Researcher: The target is a HicB family antitoxin of a type II toxin-antitoxin system from Euryarchaeota: MEYRIRLKKGRDGYYVAQCLEVPGAISQGRTKAEALRNAKEALQLVLEVLREDARKGEVARVRVNA

The starting antibody Fv is: VH: EVQLVQSGAEVKKPGESLKISCKGSGYDFALSIMGWVRQMPGKGLEWMGIIYPYASATRYSPSFQGQVTISADKSISTAYLQWSSLKASDTAMYYCARRLNGDSDTGFWGQGTLVTVSS VL: DIVMTQSPDSLAVSLGERATINCKSSQSLFDSDDNKNMLAWYQQKPGQPPKLLIYWASKLGSGVPDRFSGSGSGTDFTLTISSLQAEDVAVYYCQQYLKLIATFGQGTKVEIK

Modeller: Every structure and binding outcome here is predicted by computation rather than measured.

Researcher: Numbering each chain sequentially, with H: for heavy, L: for light and target residues unprefixed, how does this candidate fare: D to R at position H:28, N to L at H:101, D to R at L:34 and L to F at L:100?

Modeller: Originally H:D28 grazes Q28, H:N101 hydrogen-bonds to R37 and N38, L:D34 salt-bridges R37, and L:L100 rests against E41, Q44 and L45. Predicted affinity is lower. Despite new contacts with D12 and E48, the hydrogen bonds vanish and L:R34 probably repels R37.

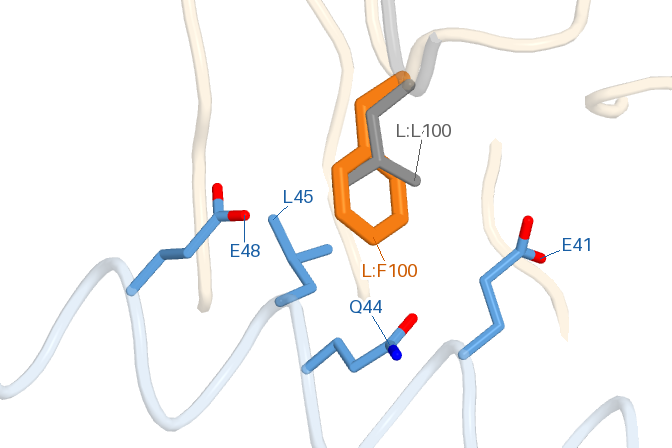
L to F at position L:100 beside E41, Q44, L45 and E48, with the old side chain gray, the new orange and target residues blue. Each close-up shows one of several predicted models, with close polar atoms joined by dashes; the description keeps to bonds found in a majority of the models.

Researcher: What about I to W at position H:50, Y to V at H:52, N to Y at H:101 and S to R at H:104?

Modeller: H:I50 touches L45, while hydrogen bonds link H:Y52 to the G24 and I26 backbone, H:N101 to R37 and N38, and H:S104 to E34. This is a predicted loss, with no reliable pose to explain it.

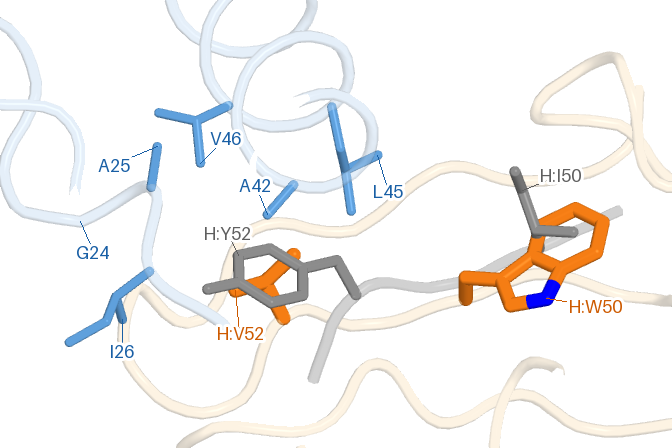
Y to V at position H:52 and I to W at H:50, near G24, I26 and L45.

Researcher: And L to V at position H:31 with L to P at L:100?

Modeller: H:L31 lies along the I26 to Q28 strand, and L:L100 against the helix carrying L45. The candidate is inferior by the score. Its placement is uncertain, leaving the cause open.

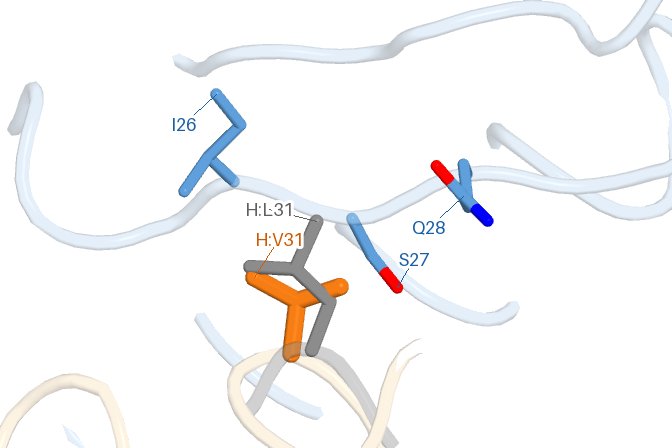
L to V at position H:31, near I26, S27 and Q28.

Researcher: A to T at position H:57 with N to H at H:101?

Modeller: H:A57 touches L45, and H:N101 bonds to R37 and N38. Predicted affinity is lower, and the new contacts cannot be trusted.

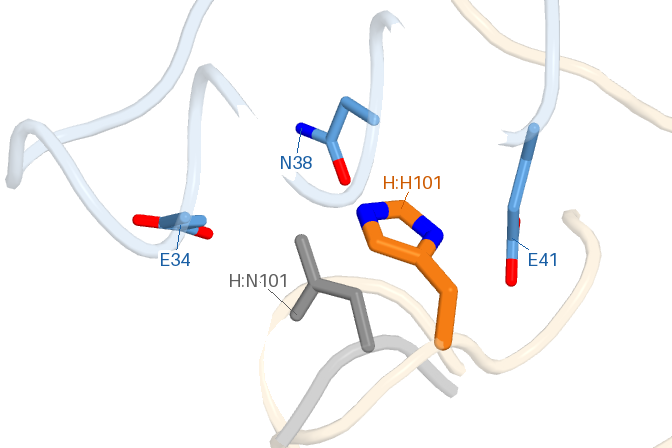
N to H at position H:101, near E34, N38 and E41.

Researcher: A to D at position H:57, R to L at H:99, D to E at H:103 and L to I at L:100?

Modeller: H:A57 and L:L100 contact L45, while H:R99 salt-bridges E41 and H:D103 salt-bridges R37. The predicted loss is large. Without a dependable pose, I can only suspect the charge added near L45 and the charge removed near E41.

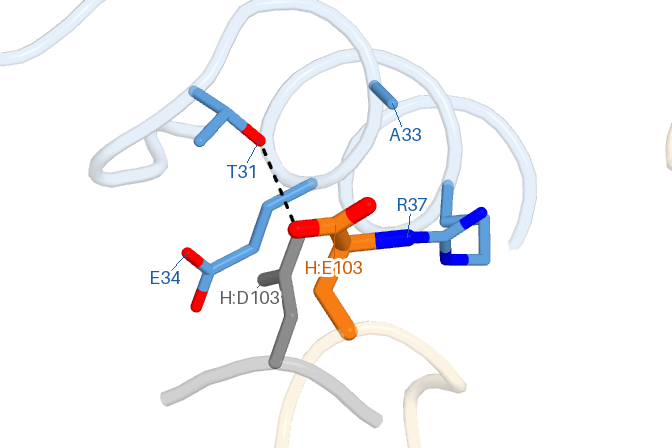
D to E at position H:103, near T31, E34 and R37.

Researcher: How about A to V at position H:57 with D to G at L:33?

Modeller: H:A57 meets L45, and L:D33 pairs with K40. This is inferior by the score. Valine also reaches V49 and L:D31 takes over the K40 bridge, while L:L100 leaves E41. These exchanges offer no clear explanation.

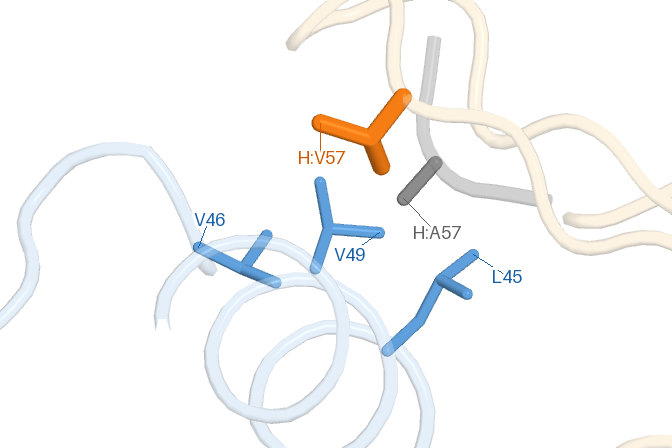
A to V at position H:57, near L45, V46 and V49.

Researcher: R to N at position H:99 alone?

Modeller: The arginine salt-bridges E41. Predicted affinity is lower. Asparagine still hydrogen-bonds to E41, which suggests that this glutamate prefers a positive partner to a merely polar one.

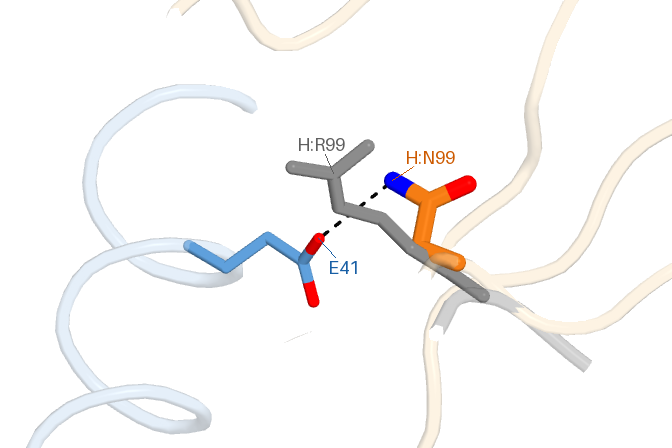
R to N at position H:99, near E41.

Researcher: D to N at position H:28 with D to E at H:105?

Modeller: H:D28 grazes Q28, and H:D105 has no lasting contact. The candidate is superior by the score and becomes the running best. H:N28 settles against Q28, H:E105 just reaches R30 and E34, and L:D31 pairs with K40. Either the neutral amide or the longer acid could be responsible.

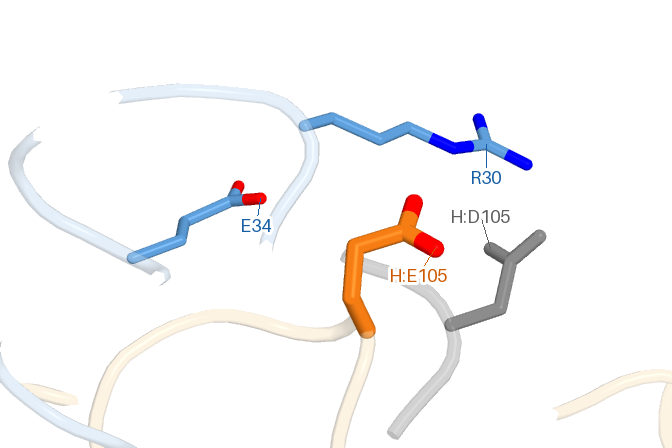
D to E at position H:105, near R30 and E34.

Researcher: Y to N at position H:52?

Modeller: Tyrosine bonds to the G24 and I26 backbone and leans on A42 and V46. The result is a predicted loss. Asparagine only brushes this site and is probably too short to make those bonds.

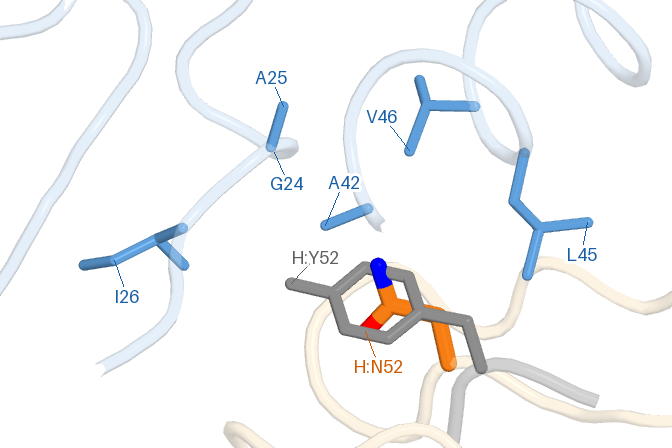
Y to N at position H:52, near G24, I26, A42 and V46.

Researcher: N to D at position H:28, N to V at H:101, D to Y at L:33 and D to E at L:34?

Modeller: H:N28 touches Q28, H:N101 bonds to R37 and N38, and the aspartates pair with K40 and R37. Predicted affinity is much lower. The replacements still touch the target, but those hydrogen bonds and salt bridges disappear, so packing alone seems insufficient.

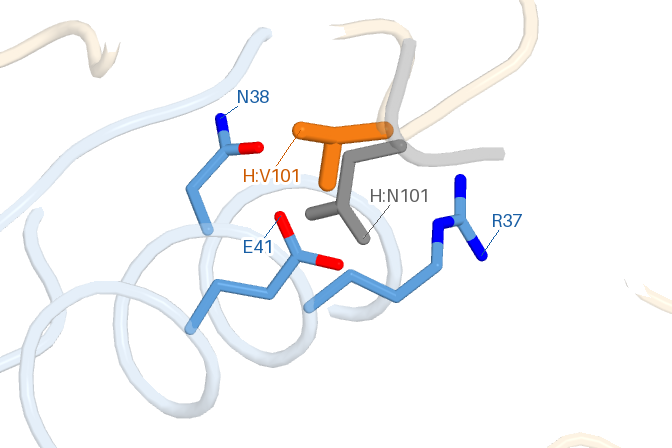
N to V at position H:101, near R37, N38 and E41.

Researcher: L to E at position H:31, R to M at H:98, N to H at H:101 and D to S at L:34?

Modeller: H:L31 covers I26 and S27, H:R98 skims N38, and H:N101 and L:D34 engage R37. This is far inferior by the score. No trustworthy pose emerges, so the cause is unresolved.

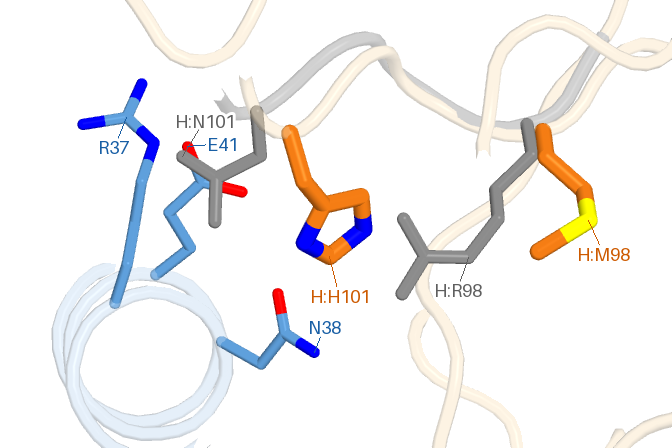
N to H at position H:101 and R to M at H:98, near R37, N38 and E41.

Researcher: And I to V at position H:51?

Modeller: Isoleucine hardly reaches L45. Predicted affinity is about unchanged, and the running best keeps isoleucine. Valine is equally peripheral, which probably explains the tie.

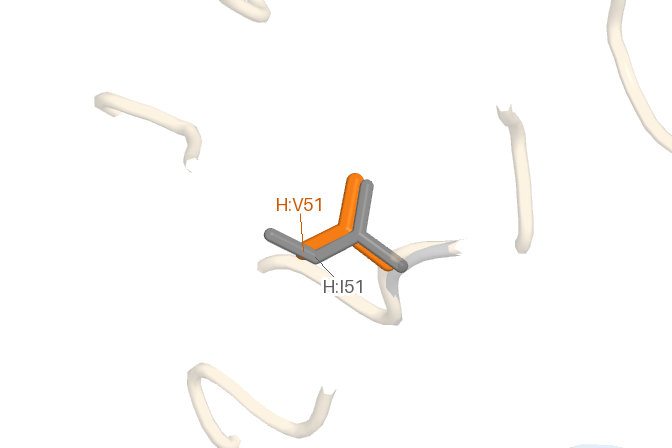
I to V at position H:51, with no target residue close enough to draw.

Researcher: Y to Q at position H:52?

Modeller: Tyrosine bonds to G24 and I26, with its ring against A42 and V46. This brings a predicted gain and a new running best. Glutamine keeps the backbone bonds, while H:A55 meets G24 and H:R99 rests against E41. It seems to supply the reach asparagine lacks with less bulk than tyrosine.

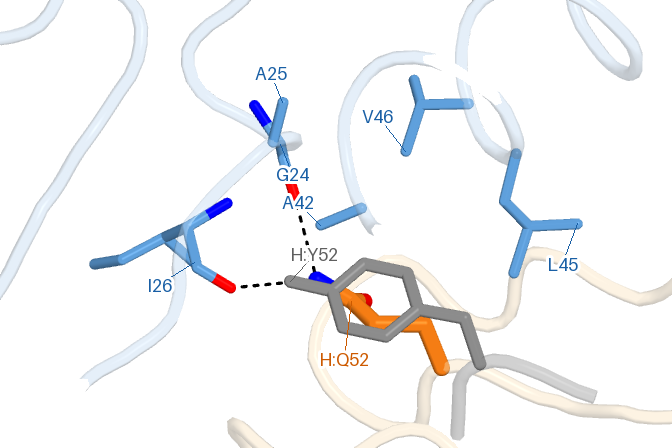
Y to Q at position H:52, near G24, I26, A42 and V46.

Researcher: L to I at positions H:31 and H:100, G to R at H:102 and E to D at H:105?

Modeller: The backbones of H:L31 and H:G102 bond to S27 and R37 respectively, and H:L100 grazes E41. H:E105 by now hydrogen-bonds to Y14 and salt-bridges R30. A large predicted loss follows. All those bonds go, as do those of H:N101, probably outweighing a new bridge to E41 from H:R102, which also sits near positive R37.

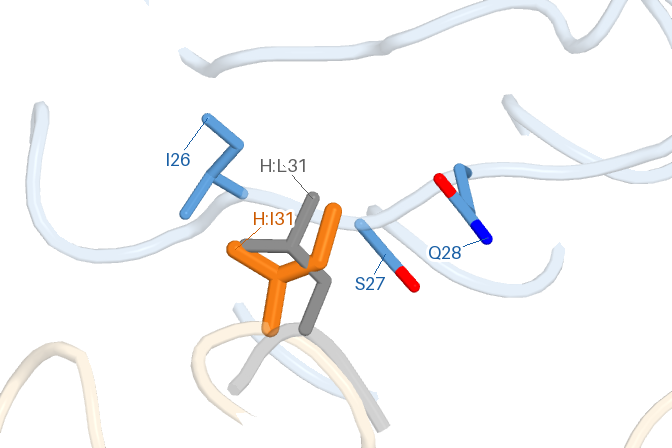
L to I at position H:31, near I26, S27 and Q28.

Researcher: D to G at position H:103, E to D at H:105, G to S at H:107 and M to Y at L:38?

Modeller: H:D103 touches E34, H:E105 holds Y14 and R30, and the others lack stable contacts. The candidate is inferior by the score. H:G103 and H:S107 stay clear of the target, and L:Y38 grazes R37. The shorter H:D105 loses its partners and sits near negative E34, a plausible cost.

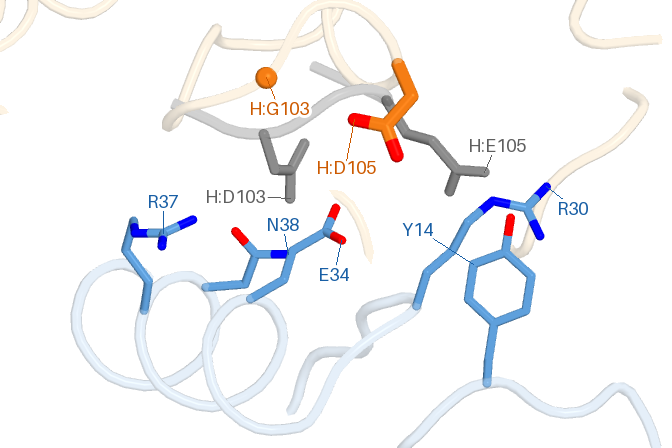
E to D at position H:105 and D to G at H:103, near Y14, R30 and E34.

Researcher: D to Y at position L:33 with L to K at L:100?

Modeller: L:D33 pairs with K40, and L:L100 covers Q44 and L45. Predicted affinity is far lower. Lysine gains a bridge to E48, apparently too little to offset losing the K40 bridge, the Q44 contact and some H:N101 contacts.

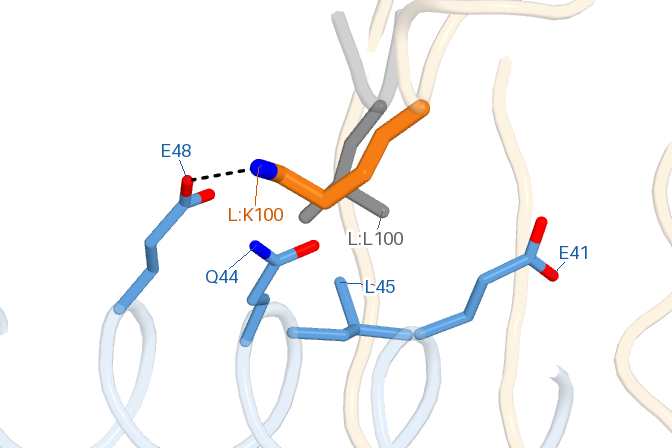
L to K at position L:100, near Q44, L45 and E48.

Researcher: R to L at position H:59, R to K at H:99, T to G at H:106 and M to Y at L:38?

Modeller: The arginines pair with E48 and E41 respectively, and the others make no persistent contact. Predicted affinity is higher, so all four mutations enter the running best. H:L59 lies against L45 and E48, H:K99 preserves the E41 bridge, and L:Y38 skims R37. Nonpolar cover for L45 may help, though no mutation is isolated.

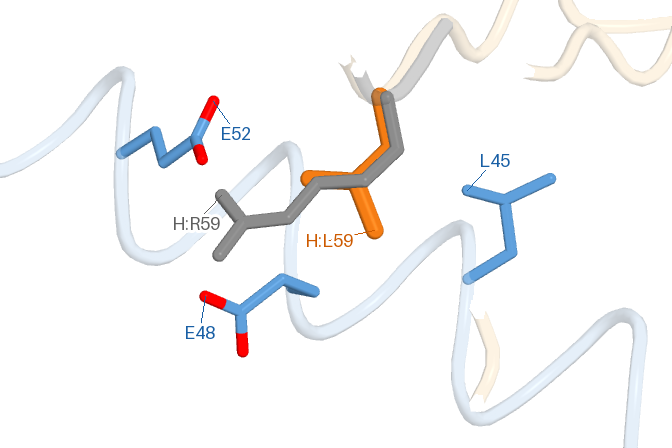
R to L at position H:59, near L45, E48 and E52.

Researcher: Q to Y at position H:52?

Modeller: Glutamine bonds to the G24 and I26 backbone. The candidate is far inferior by the score. Tyrosine keeps those bonds and adds helix contacts, but H:I33 loses A42, H:A55 loses G24, and H:A57 trades L45 for V49. The ring may disturb its neighbours' fit.

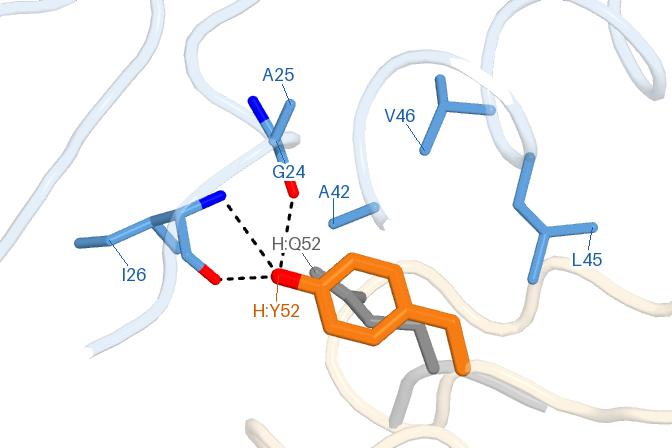
Q to Y at position H:52, near G24, I26, A42 and L45.

Researcher: Which design is best overall?

Modeller: The one carrying H:N28, H:Q52, H:L59, H:K99, H:E105, H:G106 and L:Y38, with a confidently modelled interface and a large predicted gain over the start: VH: EVQLVQSGAEVKKPGESLKISCKGSGYNFALSIMGWVRQMPGKGLEWMGIIQPYASATLYSPSFQGQVTISADKSISTAYLQWSSLKASDTAMYYCARKLNGDSEGGFWGQGTLVTVSS VL: DIVMTQSPDSLAVSLGERATINCKSSQSLFDSDDNKNYLAWYQQKPGQPPKLLIYWASKLGSGVPDRFSGSGSGTDFTLTISSLQAEDVAVYYCQQYLKLIATFGQGTKVEIK

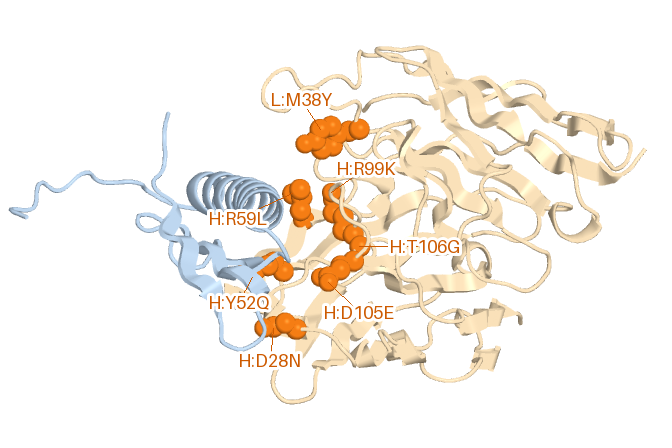
The final complex, with the target pale blue, the binder pale orange and side chains that differ from the start as orange spheres.

Researcher: What does this target want from a binder?

Modeller: Single mutations give the clearest evidence: the predictions favor glutamine at H:52, reaching the G24 and I26 backbone, and a positive charge at H:99 facing E41.

Combined mutations suggest the rest. They favor leucine at H:31 on the strand and nonpolar side chains at H:50, H:57, H:59 and L:100 around L45, which H:I33 also touches. The polar patch appears to suit asparagine at H:101 for R37 and N38, glutamate at H:105 for Y14 and R30, and aspartates at L:33 and L:34 for K40 and R37.

The predictions disfavor shortening side chains that must reach a polar partner, placing positive charge beside R37, and exchanging the bonds to R37, N38 and K40 for packing alone.